# A nanobody at the histidine loop of NrdH-redoxin

A histidine stood out at this site, lying between the two cysteines of a CXXC motif. Its ring can stack against other side chains and can both donate and accept hydrogen bonds. The target was NrdH-redoxin from Kocuria, and the binder was a nanobody (VHH). All structures and effects on binding described here were computed, and none was measured.

Target sequence: MSTLPAGPAVTLLTRPGCHLCEAARAAVARVTGDLGLGWTELDVDQDPELARRHAEEIPVVLVDGVPRDFWQIDERRLTRLLRERLAG

Starting nanobody: EVQLVESGGGLVQPGRSLTLSCAASGFTSSLYYMGWYRQAPGKQRELVAAIGSDRTGYADSVKGRFTISRDNAKNSIYLQMNSLRPEDTALYYCAADSRALSKSYWGQGTQVTVSS

Folding the sequences together gives this model.
Amino acid sequence: MSTLPAGPAVTLLTRPGCHLCEAARAAVARVTGDLGLGWTELDVDQDPELARRHAEEIPVVLVDGVPRDFWQIDERRLTRLLRERLAG
Amino acid sequence: EVQLVESGGGLVQPGRSLTLSCAASGFTSSLYYMGWYRQAPGKQRELVAAIGSDRTGYADSVKGRFTISRDNAKNSIYLQMNSLRPEDTALYYCAADSRALSKSYWGQGTQVTVSS
């Protein structure tokens, strides 16, 4: 049985009381849902290092740990990126 | 009891400009991210522009035409809307985040109608 990892890891970094975060959640959920992928949400206020690293760019979407978009998530660009990673 | 009050909406012809204002009052701590959203009839509310301490972001549909700015002394943000199109017709809302209260606040909206 194959031990290859599942598809790309999609993480959205957010914080409480963030008006930009609701639209970002919806965008990530739509893109990953259309591709059959899961995603996770991390509250940066629970991790001081993440909060410091990403202070002015929350919400930010990470793909395999690499920031790919922030604030307003471009769904087309994210879809293309994730499809490319699924093919590879 | 933070209140956000939008103003500056109206009826304008395509190709013209309009400036929206949003004033925040009633807060006891600094507001952080502020932004403009819009909702056209039958559509979902969408982000138009946002502004942080020294950073701005825009929806693709308005880049190059709209400019967000902030006056920290007045706790106000503005949206300069140039080259208006009929598809910009919407109710425009202001939003703001309070880090101290971990809460987002929304205004009641100001109508922008772009029509011949």
């Amino acid at each position: 049985m194959s031990t290859l990892p599942a598809g790309p890891a999609v993480t959205l970094l957010t914080r409480p009381g963030c008006h930009l975060c609701e639209a970002a959640r919806a965008a990530v959920a739509r893109v990953t849902g259309d591709l059959g992928l899961g995603w996770t949400e991390l509250d940066v206020d629970q991790d001081p290092e993440l909060a410091r690293r990403h202070a002015e760019e929350i919400p930010v979407v990470l793909v395999d740990g690499v920031p790919r978009d922030f604030w307003q998530i471009d769904e087309r660009r994210l879809t293309r990126l994730l499809r490319e990673r699924l093919a590879g | 009891e933070v209140q956000l009050v939008e103003s500056g909406g109206g009826l304008v012809q395509p190709g013209r400009s309009l400036t929206l204002s949003c004033a925040a009052s009633g807060f006891t701590s600094s507001l952080y991210y502020m932004g403009w959203y819009r909702q056209a009839p039958g559509k979902q509310r969408e982000l138009v522009a946002a502004i942080g301490s020294d950073r701005t972001g825009y929806a693709d549909s308005v880049k190059g035409r709209f400019t967000i700015s902030r006056d920290n002394a007045k706790n106000s943000i503005y949206l300069q809307m140039n080259s208006l199109r009929p598809e910009d017709t919407a109710l425009y809302y202001c939003a703001a985040d309070s880090r101290a209260l971990s809460k987002s606040y929304w205004g009641q909206g100001t109508q922008v109608t772009v029509s011949s």

Numbering ran sequentially along each chain, with no antibody scheme. The target's histidine, H19, belonged to the loop R15 to H19, just before the helical L20. The site also included D45 in a helix, the loop residues A55 to E57, and F70 in a strand leading into W71 and Q72. Each variant was made from the best design so far, called the baseline, and compared with it.

## The nanobody's CDR1 and CDR3 loops

Y32A, in CDR1, scored below the starting design. The edit cut a large aromatic side chain down to a methyl group. Neither design could be placed reliably on the target, so no contact explained the difference, and tyrosine stayed.

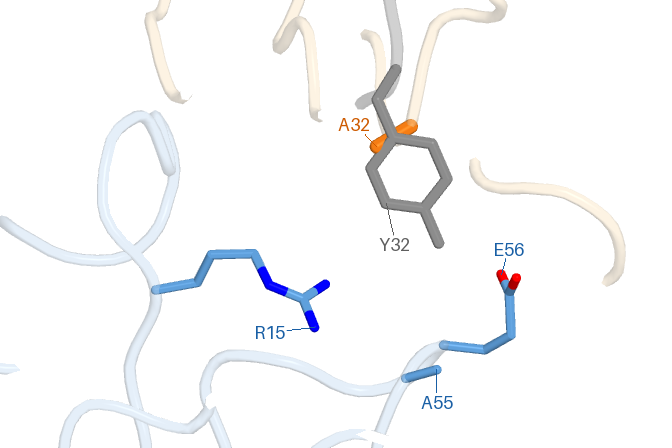
Y32A is shown with target R15, A55 and E56, with the old side chain in gray, the new one in orange and target residues in blue. Here and below, any dashes link polar atoms that lie close in one sampled model; the text follows the consensus of the predictions, so the two can differ.

Y32V was computed to be unfavorable as well. Valine offered more nonpolar bulk than alanine, but the binding geometry remained uncertain. All that could be concluded was that neither aliphatic residue improved on tyrosine in this background.

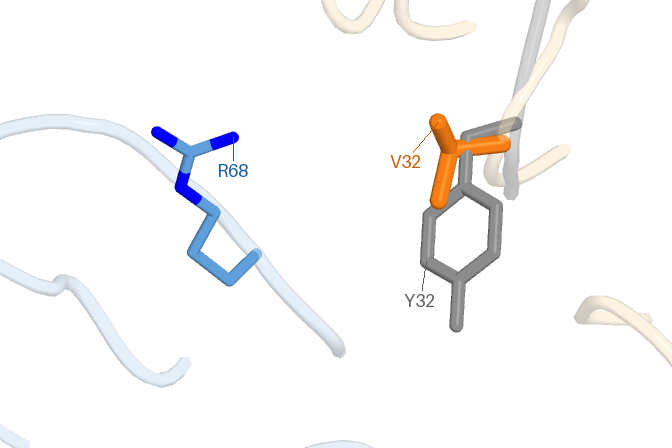
Y32V is shown with target R68, with the old binder laid onto the new pose.

R99Y, in CDR3, came out behind in the prediction. A flexible, positively charged side chain became a neutral ring. With no dependable model of the complex on either side of the edit, the cause was unknown, and the starting design remained the baseline.

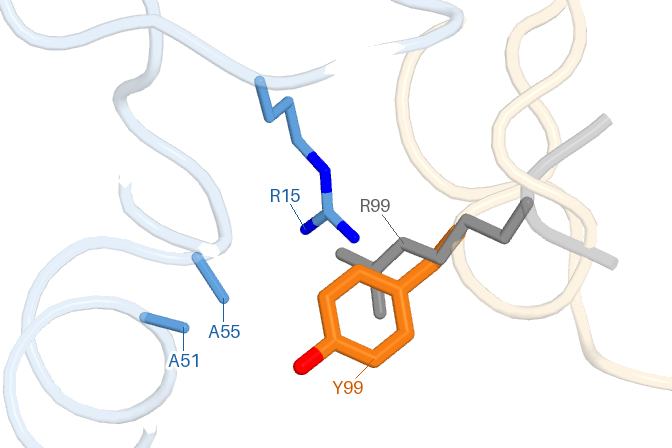
R99Y appears with target R15, A51 and A55.

## The base of CDR2

With A50V, the modelled interface improved, and this variant became the baseline. The alanine design had lacked a well-defined position on the target, whereas the new one had one, with binder V50 resting against target W71. Valine's branched side chain probably reached the broad indole ring better than a lone methyl could. The resulting model also gave a set of contacts against which other edits could be read.

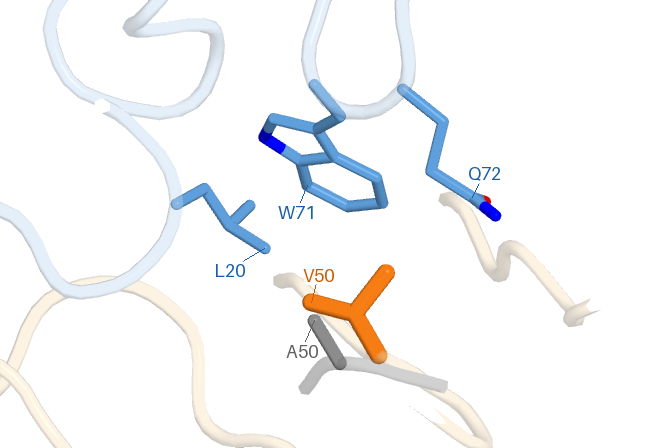
A50V is drawn with target L20, W71 and Q72.

## Where CDR3 and CDR2 met the target

D97N, in CDR3, was predicted to diminish binding sharply and was not kept. In the baseline, binder D97 formed a salt bridge with target R15, lay against C18 and H19, and hydrogen bonded to the H19 backbone. With asparagine, the complex could no longer be modelled with confidence. The two side chains are nearly the same size, so the likely cause was chemical: a charged carboxylate accepts hydrogen bonds more strongly than a neutral amide, and only the carboxylate can form an ion pair.

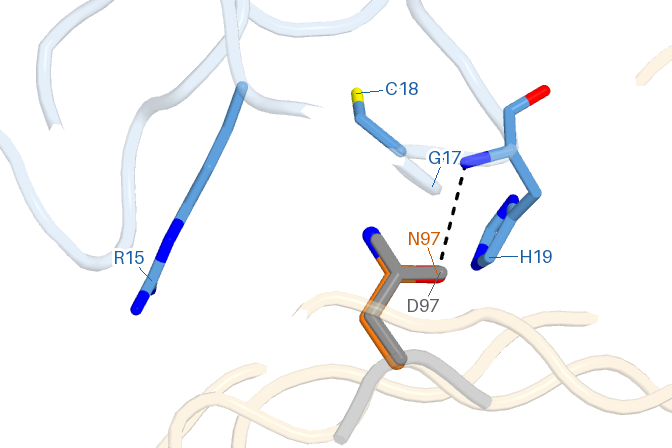
D97N is shown beside target R15, G17, C18 and H19.

K103S, further along CDR3, scored below the baseline, so lysine stayed. Both residues only grazed target P16 and G17, and the differences appeared elsewhere. Binder D97 lost its salt bridge with target R15, and binder S104 lost its hydrogen bond to the backbone of target C18, while binder S53 gained one to target E56. Lysine may have helped to position CDR3, although its own contacts did not explain its value.

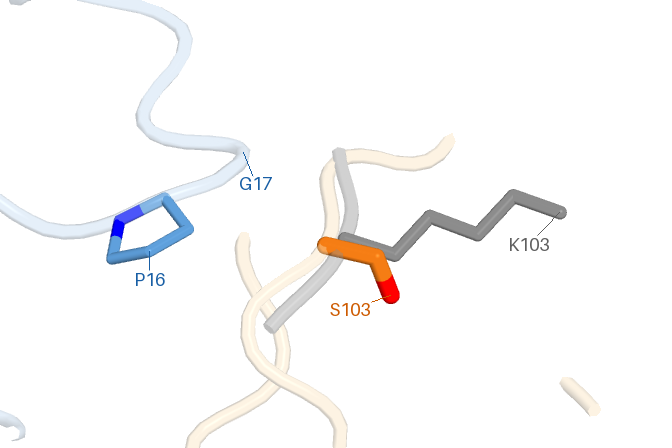
K103S appears beside target P16 and G17.

G52M, in CDR2, came out far behind in the prediction and was dropped. Binder G52 had made only glancing contact with target E56 and W71, and the methionine variant had no reliable placement. Glycine takes up minimal room and allows backbone angles that other residues resist. A long side chain could therefore have crowded the target or distorted the loop.

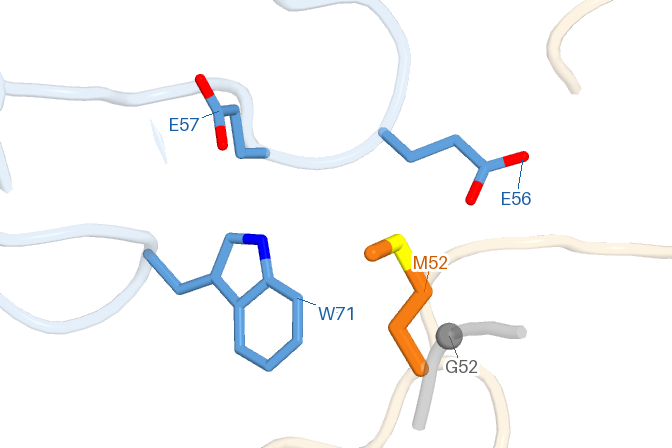
G52M is drawn with target E56, E57 and W71.

S104R, in CDR3, was computed to be strongly unfavorable, and serine was retained. Binder S104 had hydrogen bonded to the target backbone at G17, C18 and H19 while sitting against the histidine. Arginine left the arrangement of the complex uncertain. A short hydroxyl side chain can tuck close to a loop's peptide groups, and arginine was probably too long to fit the same space.

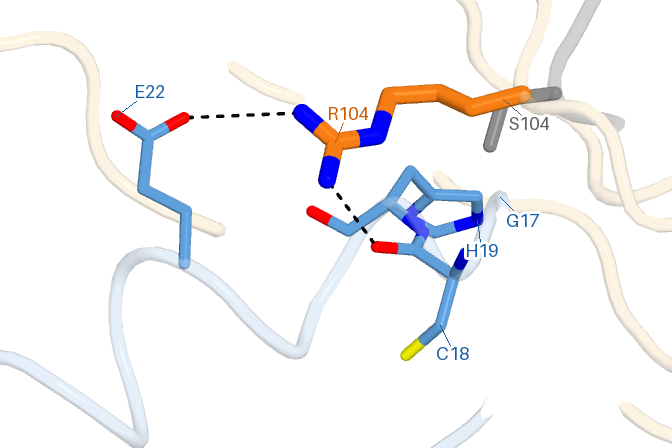
S104R is shown with target G17, C18, H19 and E22.

R55Y, in CDR2, scored far below the baseline and was discarded. Binder R55 had formed a salt bridge with target E57 and lain against target W71, but no trustworthy pose emerged with tyrosine. Arginine suited a patch that was both acidic and aromatic, since its flat, charged tip can engage either kind of neighbor. Tyrosine might have supplied packing, but it could not replace the charge.

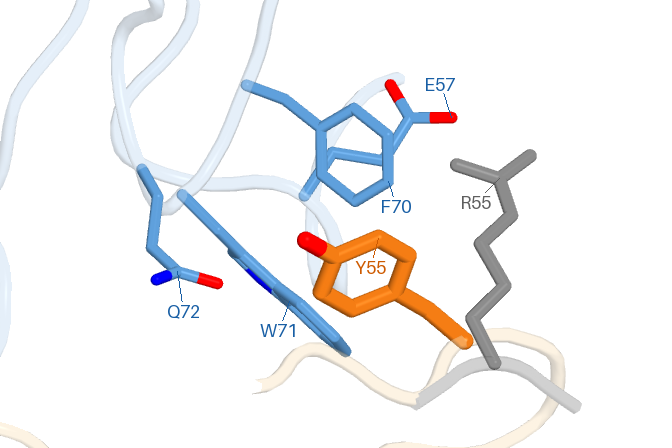
R55Y is shown with target E57, F70, W71 and Q72, with the variant laid onto the earlier design's pose.

## CDR1 and CDR3 around the histidine loop

Y33P, in CDR1, was predicted to boost binding and joined A50V in the baseline. Binder Y33 had contacted target H19, L20, E56, I58 and W71, with a hydrogen bond to the I58 backbone. Proline kept the packing against W71, and its own backbone hydrogen bonded to target H19.

Other parts of the interface adjusted too. Binder S53 gained a hydrogen bond to target E56, although binder D54 now lay near that same negative charge. Binder S104 exchanged its bond to the target C18 backbone for a main-chain bond with G17. The compact, rigid proline may have let the loops seat better, outweighing the wider contacts of tyrosine.

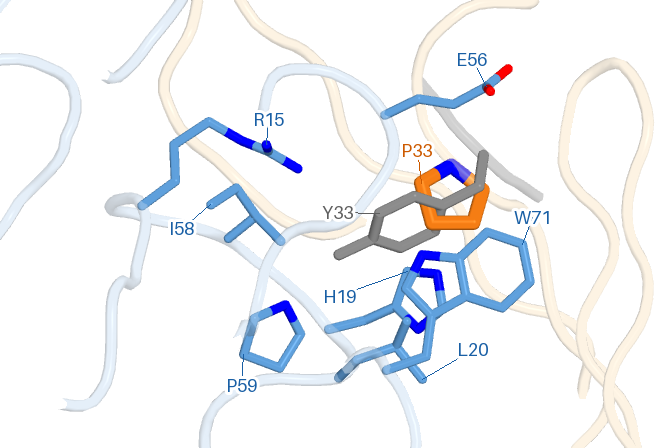
Y33P is drawn among target residues including H19, L20, E56, I58 and W71.

With K103A, in CDR3, the modelled interface deteriorated greatly, and the edit was not carried forward. Binder K103 still only brushed target P16 and G17, yet alanine left the nanobody without a dependable position. Direct contacts again gave no explanation. Together with the serine result, this suggested that lysine's length or charge supported the loop indirectly.

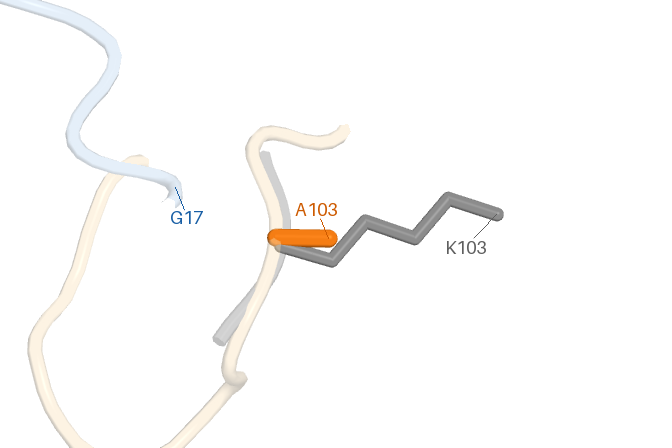
K103A is shown with target G17, with the variant laid onto the earlier design's pose.

Y32S came out far ahead in the prediction, making the baseline Y32S/Y33P/A50V. Binder Y32 had leaned on target R15, whereas serine hydrogen bonded to target E56. Binder D97 and S104 both gained packing against target G17. There were apparent costs: D97 lost its salt bridge with target R15, S104 lost its main-chain bond with G17, and binder R99 came near the like charge of R15.

A small hydroxyl donor facing a carboxylate plausibly contributed, as did a closer fit around G17. Alanine and valine could not have made that side-chain bond, although they were tested before the edits at positions 33 and 50, so the comparison was imperfect. The result also showed that the salt bridge to R15 was dispensable in this background.

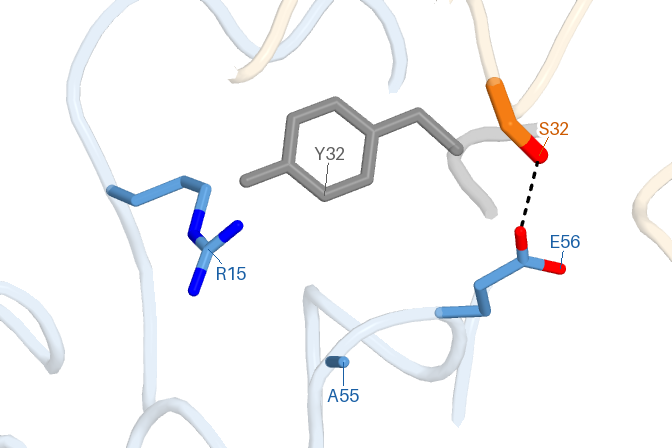
Y32S appears with target R15, A55 and E56.

## The target's acidic residues D45 and E56

S102K, in CDR3, scored level with the baseline and was not adopted. Binder S102 had only skimmed target P16, G17 and D45, while lysine formed a salt bridge with D45. An ion pair at the rim of an interface competes with water and restrains a flexible side chain, which may have cancelled any benefit.

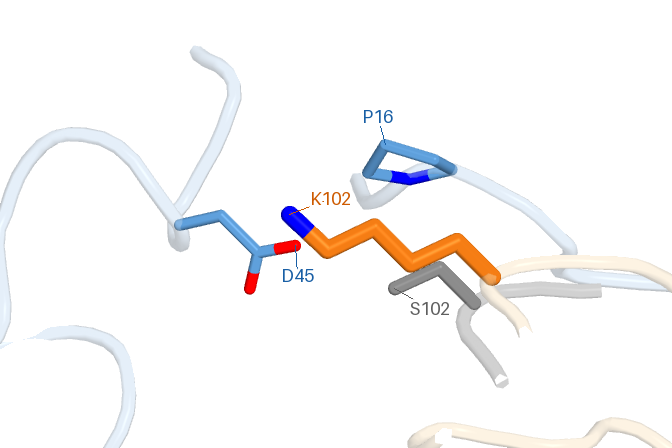
S102K is drawn with target P16 and D45.

S102Y was computed to be neutral, leaving the baseline as it was. The tyrosine lay against target D45, but binder S104 lost its packing against target H19. Added contact at the edge may have been offset by a looser fit at the histidine.

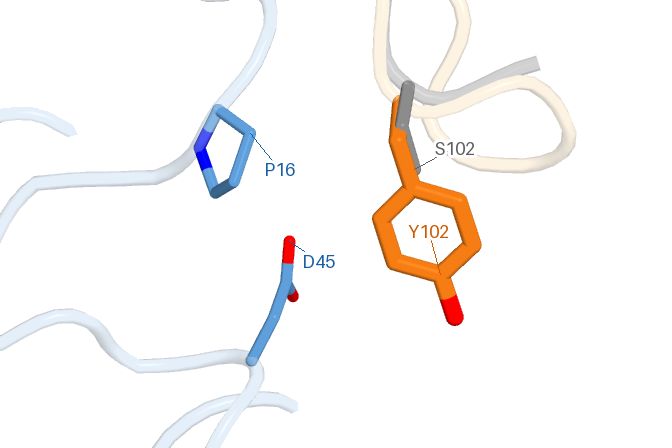
S102Y is shown beside target P16 and D45.

S53H, in CDR2, left predicted binding about the same, and serine stayed. Binder S53 had hydrogen bonded to target E56 through both its backbone and its side chain. Histidine kept a side-chain bond and packed against the glutamate, but lost the backbone bond. Either polar residue seemed an adequate partner for this carboxylate.

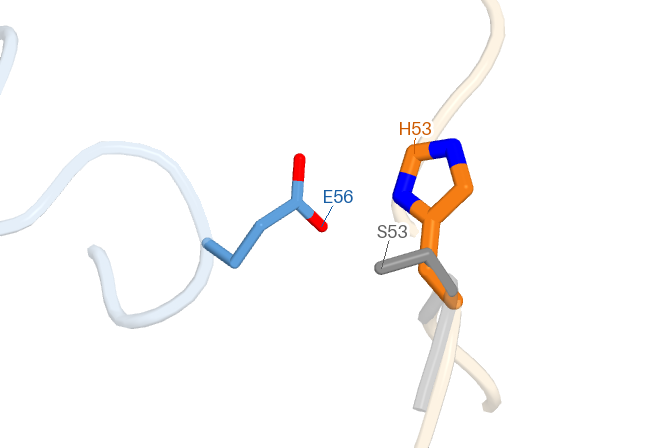
S53H appears with target E56.

## Beside the target's H19

A95L, at the base of CDR3, scored far below the baseline and was rejected. Alanine and leucine both touched target H19, but the surrounding contacts changed. Binder P33 lost its backbone hydrogen bond to H19, and binder Y37 lost its bond to the H19 backbone. Binder D97 gained a hydrogen bond to the histidine but no longer packed against target G17. The larger leucine probably displaced H19 within a pocket that had already fitted it.

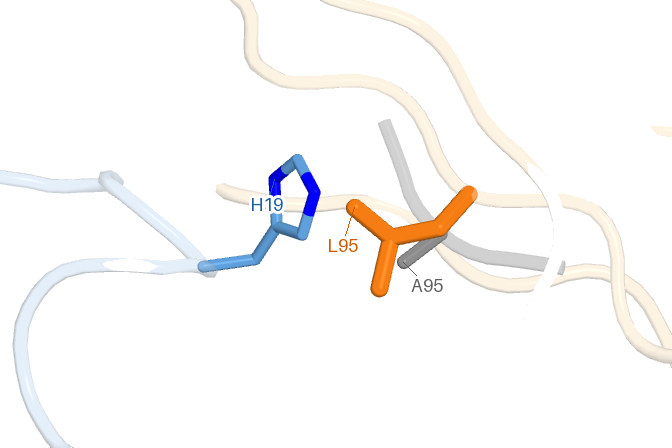
A95L is drawn with target H19.

P33S, in CDR1, was predicted to diminish binding greatly, so proline stayed. Serine preserved the backbone hydrogen bond to target H19 and added one from its side chain. However, the packing against target W71 disappeared, as did the bond between binder S32 and target E56. Proline had thus outranked both a larger residue and a small polar one, which suggested that its nonpolar ring and its restraint on CDR1 mattered more than an added hydrogen bond.

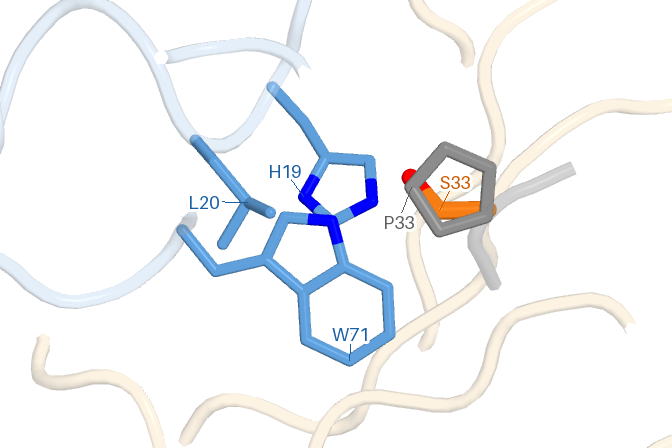
P33S is shown with target H19, L20 and W71.

## The rim of the interface

S102W, in CDR3, came out even in the prediction and was not taken up. Where serine had made light contact, tryptophan spread across target R15, P16 and D45. Binder S32 gained packing against target E56, and binder R99 was no longer close to R15, but binder S104 lost its packing against target H19. Since serine, lysine, tyrosine and tryptophan all ranked alike, position 102 appeared to have little net influence.

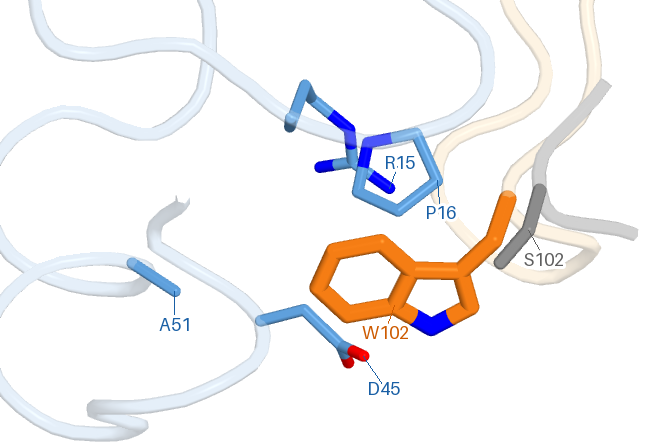
S102W appears with target R15, P16, D45 and A51.

T56N, in CDR2, left the modelled interface essentially unchanged, and threonine was retained. Both side chains made only marginal contact with target W71. Exchanging one small polar residue for another apparently mattered little at this peripheral position.

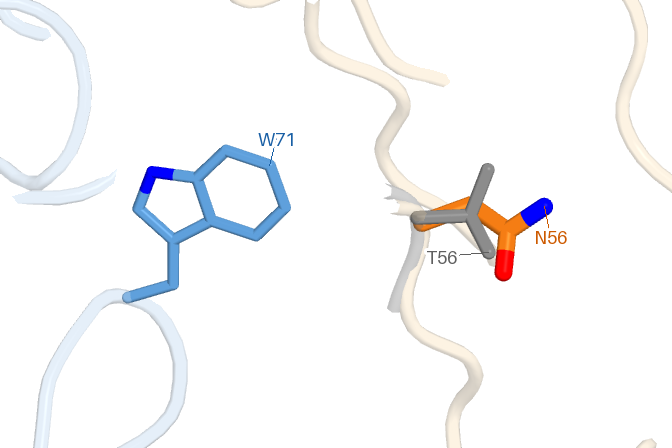
T56N is drawn with target W71.

## The whole interface

The best design overall was Y32S/Y33P/A50V. It scored far above the starting nanobody, and its interface was predicted with confidence.

Final nanobody: EVQLVESGGGLVQPGRSLTLSCAASGFTSSLSPMGWYRQAPGKQRELVAVIGSDRTGYADSVKGRFTISRDNAKNSIYLQMNSLRPEDTALYYCAADSRALSKSYWGQGTQVTVSS

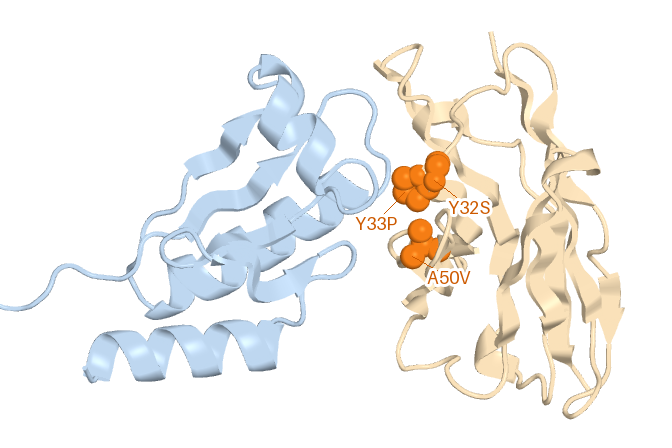
The whole final complex is shown with the target in pale blue, the binder in pale orange and the side chains that differ from the start as orange spheres.

The predictions favored a close-fitting pocket around target H19. Binder A95 and the framework residues Y37 and W106 packed against the histidine, while Y37 and the P33 backbone hydrogen bonded to it. Binder D97 and S104 held the backbone of the same target loop. The preferred side chains were a small one at 95, a carboxylate at 97 and a short hydroxyl at 104. The framework aromatics were never varied, so their role rested on modelled contacts alone.

Around target W71, the predictions favored compact nonpolar residues, namely binder P33 and V50, together with binder R55, which met target F70 and W71 and paired with E57. Binder L47 and Y58, also untested, extended the interface to target Q72. Target E56 was best served by hydrogen-bond donors, with serine at binder position 32 and serine or histidine at 53.

The changes to avoid, according to the predictions, were added bulk at binder positions 52, 95 and 104, loss of the charged residues at 55, 97 and 103, and tyrosine or serine in place of proline at 33. Positions 56 and 102 tolerated the substitutions tried, but extra contacts at the rim brought no computed gain in binding.